Side-chain replacements in a minibinder directed at an OsmC-like protein

The target was an OsmC-like protein from Actinomycetota, represented by a sequence that may be a single domain of the protein. The site lay mainly on two helical stretches, where leucines and a phenylalanine sat among arginines and other polar residues.

Target sequence: MYQVRARSIGGGRAEVAAGTETIAFDASWASEPSGLPGPAELLASAFAACLLKNLERSGQLLPFRYDHAEVDVAARRQDAPPKFVEITWELRLVTDEPQHRVELLDRNLRQFGTVYNTLSAACTIEGRILTTPTSATS

Starting binder, 89 residues: GLVEEAFNLAKELKDPKKVAIARKAAREASPAIEDLFDGFYAIVENGGTAESAEKFAEETAKVYELSEEEYEKKLEELKEIIEKALEAQ

Predicted complex (target, then binder):
């Protein structure tokens, strides 16, 4: 069972307690950006976390070695009805694994994960892996 | 079909020593069979389904440009590899 508690704190701002952390977020309908994440960024963040956790697991199972990973996630919505229709991701790895192992990882990452599977039922998910050799990192 | 059969056999391996035997044999057989075993094992360990294994296997066949006949032959070879590993002591 996963549980969180959110509360409004005034001025269109809110916070949510999750694990040992508190995440401030935008609960307003203001037209100007507040600088705080809204529900869309929180959703994209959950997807990014899912990918990084699944990468760590696949690293152990396949196996697959990497020194560093970053992921960008974008979520696109439609206005009517309001819903997300597409999630795109780009996973950037620092690794010396050969290309065919990167392709294996790509095929494998798409097949599991609670957040991935849940969101794929509601929208199109597309993404790719880009790699850099460990010798080229700065 | 053949993917479901091979995937269900992979689910039976459970013993790390048998997994190691199957993995070694898959790697010696061919790159396509190596990928199929490694991917099926990861899907099994993450609680995935035969449907997930089917999608993964089809994409793997695309990467290695396997004809339908070659694909079926590779899956039969994988089944035999896992069966032999299951019989190991």

All structures and effects reported here came from computational prediction, and none was measured. Each trial altered the best binder so far, called the template. At the outset, the binder faced the target chiefly with helices 3 and 4, with a smaller contribution from helix 2.

Trial 1 changed threonine 60 to tryptophan in helix 4, and predicted binding deteriorated sharply. The threonine had formed a hydrogen bond with target Arg107, whereas the variant could not be placed reliably on the target. Loss of that bond and the bulk of the indole ring were both plausible causes.

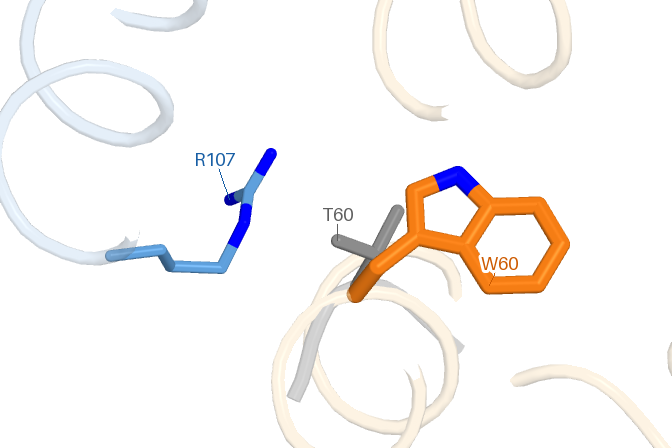
Threonine 60 to tryptophan, laid onto the earlier design's pose near target Arg107, with the old side chain gray, the new one orange and target residues blue. Throughout, dashed lines are the polar contacts of just the one model drawn; the discussion ignores those that don't recur across predictions.

In trial 2, changing phenylalanine 56 to tyrosine, also in helix 4, lowered the computed affinity. The phenylalanine had rested against target Leu104, Arg107 and Gln111. The added hydroxyl may have been hard to accommodate there, but the variant's position was too uncertain to show this.

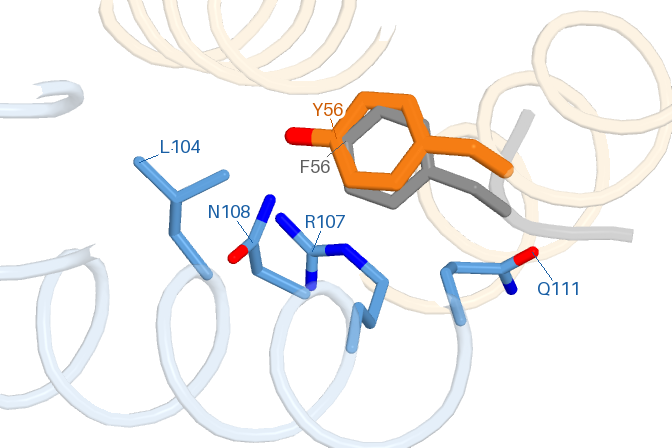
Phenylalanine 56 to tyrosine, with target Leu104, Arg107, Asn108 and Gln111.

When phenylalanine 56 to glutamate was modelled in trial 3, the complex was stabilized, and the variant became the template. The ring's packing gave way to a salt bridge with target Arg107. Binder Asp35 meanwhile left target Leu104 and Arg107 for a hydrogen bond with His100 and a salt bridge with Arg101. Binder Glu34 lost its own bridge to that arginine, and binder Ile43 reached target Phe112. The gain may have reflected a better pairing of acidic side chains with the target's arginines.

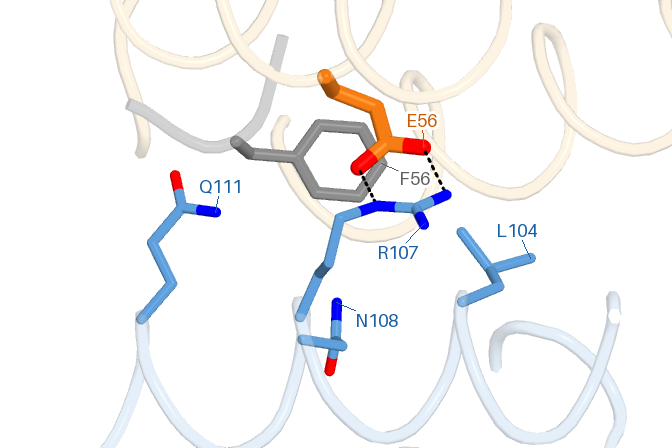
Phenylalanine 56 to glutamate, with target Leu104, Arg107, Asn108 and Gln111.

Trial 4 changed alanine 42 to isoleucine in helix 3, and predicted binding held steady. The alanine had only grazed target Leu61, Leu62 and Asn108, while isoleucine pressed against these and Ser58. The fuller packing brought no evident benefit, and the template was retained.

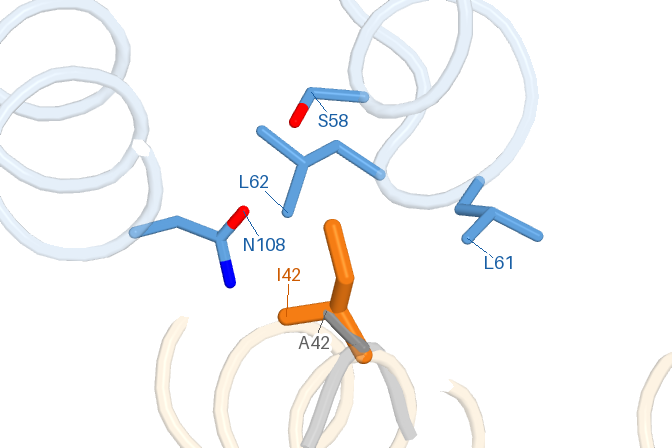
Alanine 42 to isoleucine, with target Ser58, Leu61, Leu62 and Asn108.

In trial 5, changing tyrosine 64 to histidine in helix 4 greatly improved the computed affinity, and the replacement was carried forward. Both rings lay against target His100, although only tyrosine formed a hydrogen bond with it. Elsewhere, binder Arg27 gained a hydrogen bond to the backbone of target Leu62 while approaching the like charge of target Arg101, against which binder Glu34 now packed. The smaller ring may have let the binder settle differently, but these contacts did not readily explain so large a gain.

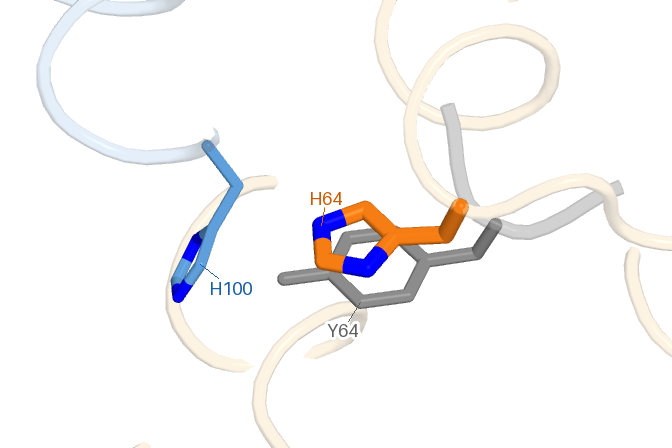
Tyrosine 64 to histidine, with target His100.

When aspartate 35 to histidine was modelled in trial 6, the complex was strongly destabilized. From helix 3, the aspartate had touched and hydrogen-bonded to target His100 and formed a salt bridge with target Arg101. No dependable binding arrangement emerged for the variant. A larger, mostly neutral histidine probably could not take over the carboxylate's role.

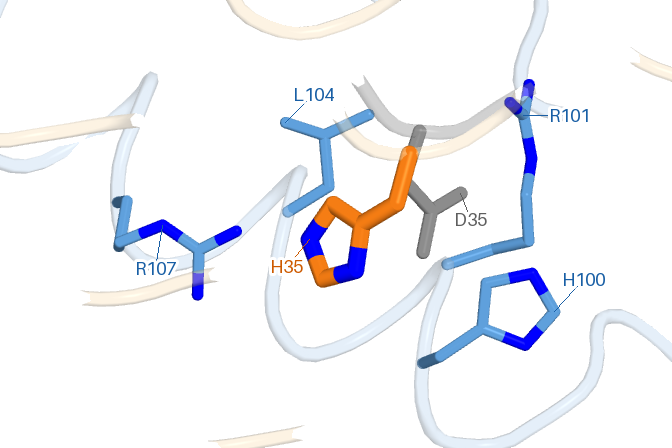
Aspartate 35 to histidine, with target His100, Arg101, Leu104 and Arg107.

Trial 7 combined isoleucine 43 to histidine in helix 3 with alanine 61 to glycine and valine 63 to aspartate in helix 4, and predicted binding deteriorated. Binder position 43 stayed against target Phe112, and position 61 had no lasting target contact in either form. The valine had touched target His100 and Glu103, whereas the aspartate bridged to target Arg107 but lay against the like-charged Glu103. The contacts that binder Arg27 and Glu34 had gained in trial 5 disappeared. Glycine tends to weaken helices, but no single replacement could be held responsible.

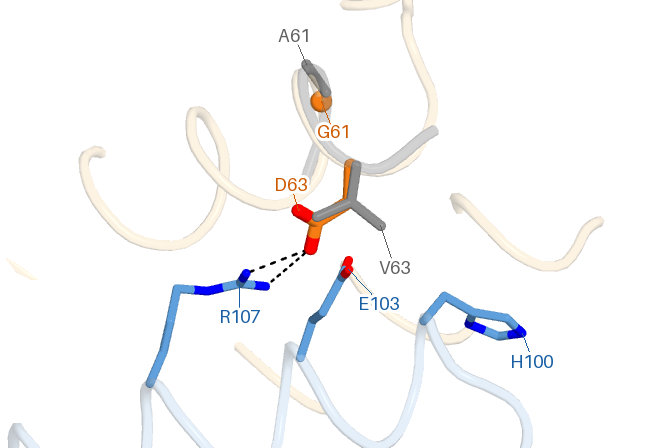
Valine 63 to aspartate and alanine 61 to glycine, with target His100, Glu103 and Arg107.

In trial 8, the computed affinity of the alanine 42 to tyrosine variant declined relative to the template. Where alanine had rested on target Leu61, tyrosine also reached Ser58, Leu62, Asn108 and Phe112, forming a hydrogen bond with the serine. However, binder Tyr41 lost its contact with target Leu61, and binder Arg27 its bond to the target backbone. The large ring may have made room for itself at their expense.

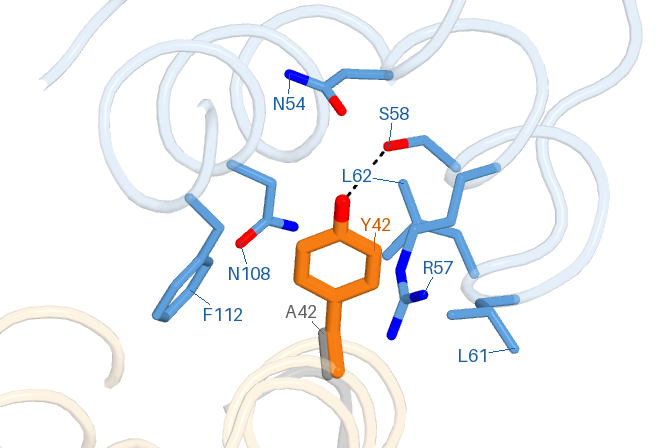
Alanine 42 to tyrosine, with target Asn54, Arg57, Ser58, Leu61, Leu62, Asn108 and Phe112.

When arginine 23 to leucine was modelled in trial 9, the complex became less stable. The arginine had extended from helix 2 to donate a hydrogen bond to the backbone of target Leu61. Leucine, shorter and without a side-chain donor, made no persistent target contact, which probably accounted for the decline.

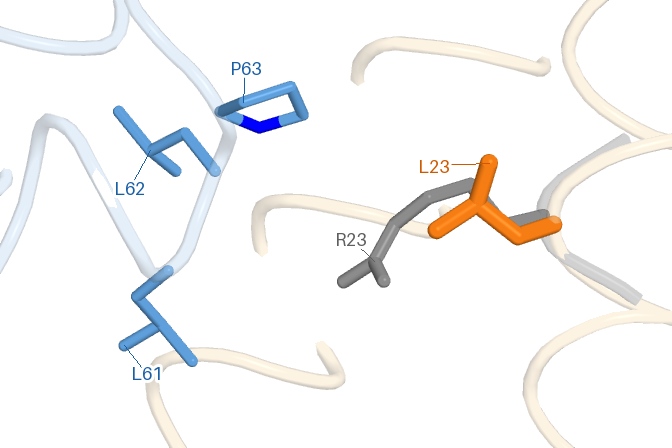
Arginine 23 to leucine, with target Leu61, Leu62 and Pro63.

Trial 10 changed glutamate 34 to glutamine, alanine 42 to valine and isoleucine 43 to glutamine, all in helix 3, and predicted binding stayed about level. Binder Gln34 remained against target Arg101, and the valine extended the packing from target Leu61 to Leu62, Asn108 and Phe112. Binder Gln43 stayed on target Phe112 and added a hydrogen bond to target Gln111, while binder Asp35 reached target Leu104. These additions gave no net advantage, and the set was not adopted.

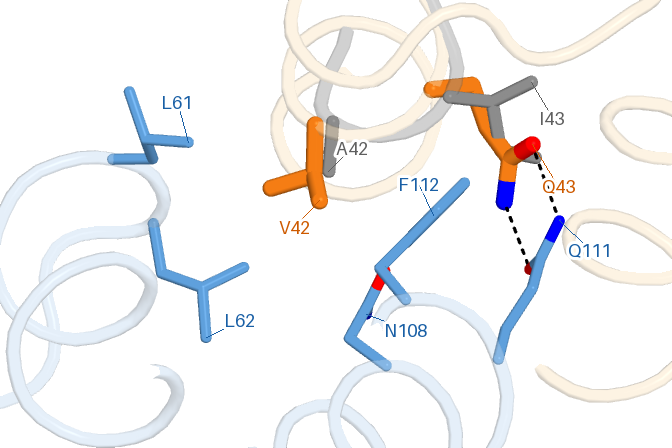
Alanine 42 to valine and isoleucine 43 to glutamine, with target Leu61, Leu62, Asn108, Gln111 and Phe112.

In trial 11, changing alanine 42 to methionine left the computed affinity on par with the template, which was kept. Methionine reached beyond target Leu61 to Leu62 and Asn108, but binder Tyr41 came away from target Leu61. Binder Arg27 also lost its backbone hydrogen bond and its proximity to target Arg101. Gains and losses may have roughly cancelled.

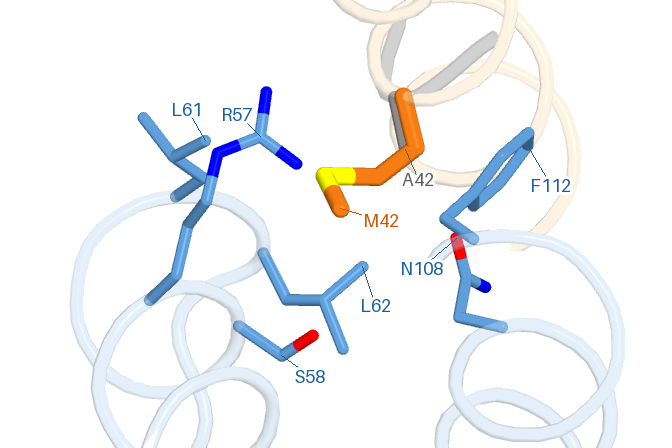
Alanine 42 to methionine, with target Arg57, Ser58, Leu61, Leu62, Asn108 and Phe112.

When aspartate 38 to leucine, in helix 3, was modelled in trial 12, the complex was severely destabilized. Leucine preserved the packing against target Leu62 and Arg101 and added Leu104, but could not form the aspartate's salt bridge with Arg101. Binder Glu34 bridged to that arginine instead, and binder Arg27 lost its backbone hydrogen bond. Apparently neither a neighbouring acid nor extra nonpolar contact could substitute for the charge at position 38.

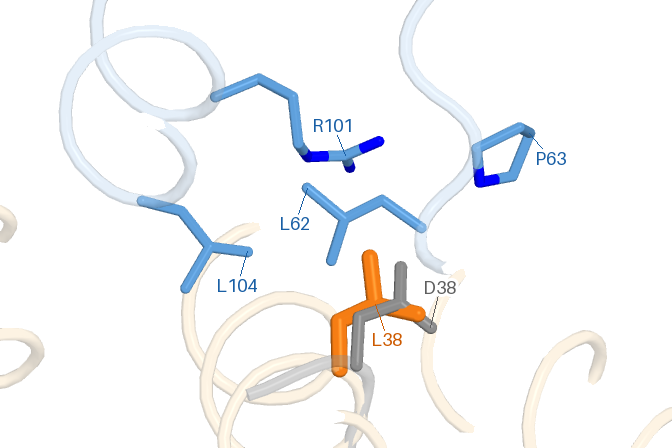
Aspartate 38 to leucine, with target Leu62, Pro63, Arg101 and Leu104.

Trial 13 combined glutamate 34 to glutamine and glutamate 45 to valine in helix 3 with glycine 48 to alanine in the following loop. Predicted binding improved, and this variant became the template. Binder positions 34 and 45 kept their contacts with target Arg101 and Leu61, respectively, and the new alanine just brushed target Phe112. Valine may have suited a leucine neighbour better than glutamate had, although the individual contributions were not separated.

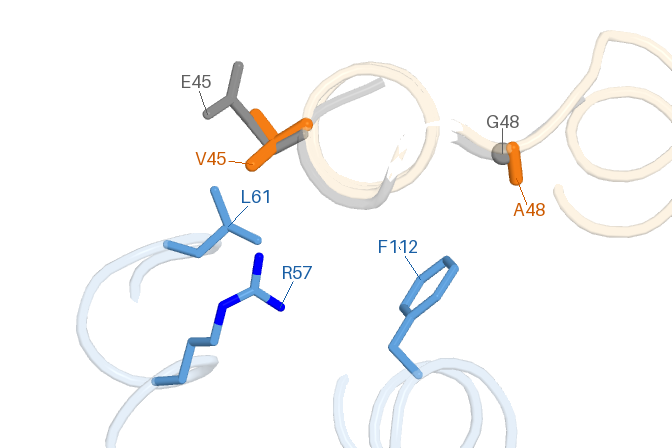
Glutamate 45 to valine and glycine 48 to alanine, with target Arg57, Leu61 and Phe112.

In trial 14, changing alanine 42 to leucine reduced the computed affinity. Leucine touched target Leu62, Asn108 and Phe112 as well as Leu61. Binder Ile43 and Ala48 also settled against target Phe112, and binder Asp35 against target Leu104, while binder Tyr41 lost its contact with target Leu61. Methionine had caused the same loss without a penalty, so the contacts did not fully explain the decline.

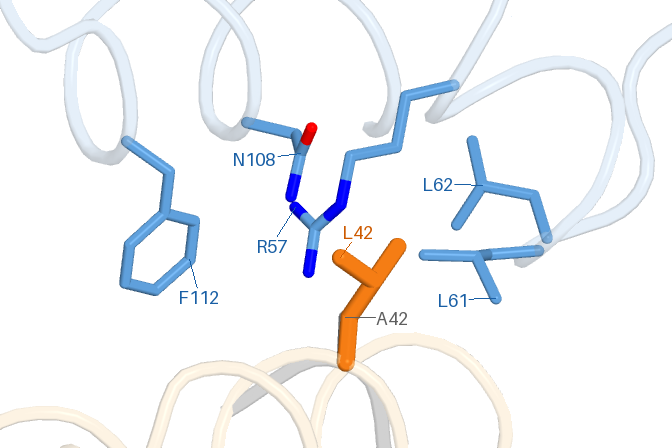
Alanine 42 to leucine, with target Arg57, Leu61, Leu62, Asn108 and Phe112.

When valine 63 to aspartate was modelled alone in trial 15, the stability of the complex was essentially unaffected, and valine was retained. The aspartate gave up contact with target His100 and bridged to target Arg107, an attraction perhaps offset by repulsion from target Glu103. Binder Arg23 gained a hydrogen bond to the backbone of target Leu62. The result suggested that the other replacements had contributed to the decline in trial 7, although the template had since changed.

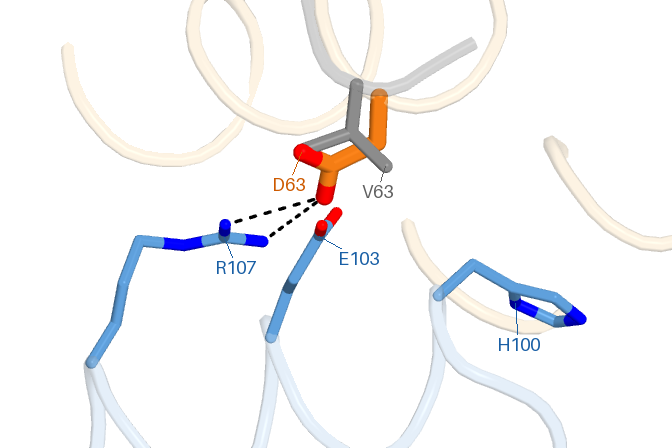
Valine 63 to aspartate, with target His100, Glu103 and Arg107.

Trial 16 changed serine 52 to arginine in helix 4, and predicted binding held steady. The serine had scarcely reached target Gln111, whereas arginine lay against it without forming a hydrogen bond. This contact appeared to add little, and the replacement was not kept.

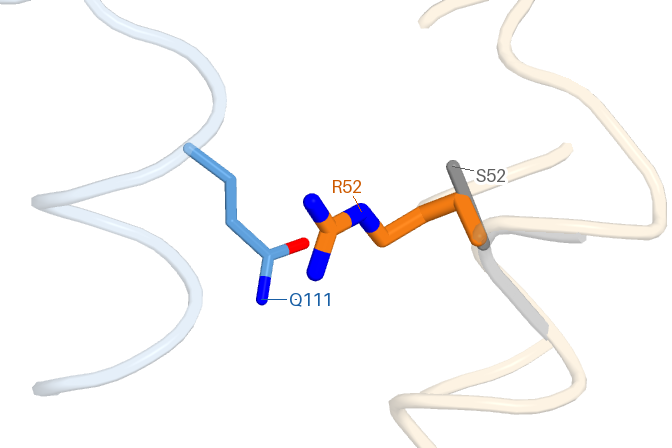
Serine 52 to arginine, with target Gln111.

The best design overall came from trial 13 and was predicted to bind far better than the starting binder. It carried phenylalanine 56 to glutamate, tyrosine 64 to histidine, glutamate 34 to glutamine, glutamate 45 to valine and glycine 48 to alanine, and its interface was modelled with confidence.

Final binder sequence: GLVEEAFNLAKELKDPKKVAIARKAAREASPAIQDLFDGFYAIVVNGATAESAEKEAEETAKVHELSEEEYEKKLEELKEIIEKALEAQ

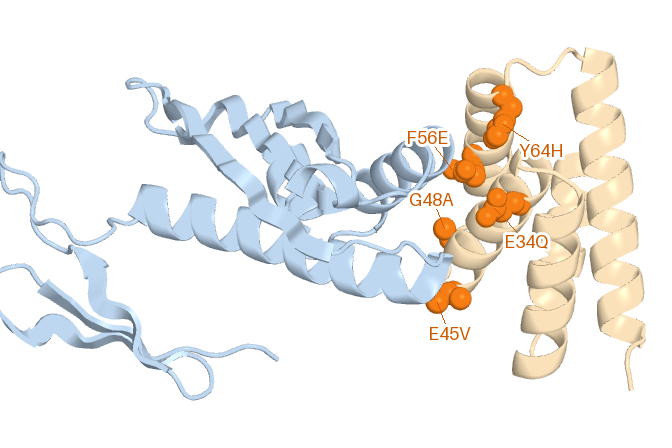
The whole final complex, with the target pale blue, the binder pale orange and the side chains that differ from the start shown as orange spheres.

Taken together, the predictions favored acidic and small polar side chains opposite the target's arginines. Binder Asp35 and Asp38 paired with target Arg101, while binder Glu56 and Thr60 engaged target Arg107. Beside target His100, histidine was much preferred to tyrosine at binder position 64. Around target Leu61, the favored design offered a long hydrogen-bond donor, Arg23, to the backbone and a largely nonpolar surface of Tyr41, Ala42 and Val45 to the side chain, although Val45 was supported only jointly with Gln34 and Ala48. Binder Asn46 contacted target Arg57 and Phe112 but was never varied.

The predictions argued against giving up the binder's carboxylates at positions 35 and 38 or its arginine at 23, and against tryptophan at 60 or tyrosine at 56. At position 42, alanine was sufficient: larger side chains touched more of the target, but none improved predicted binding, and tyrosine and leucine weakened it.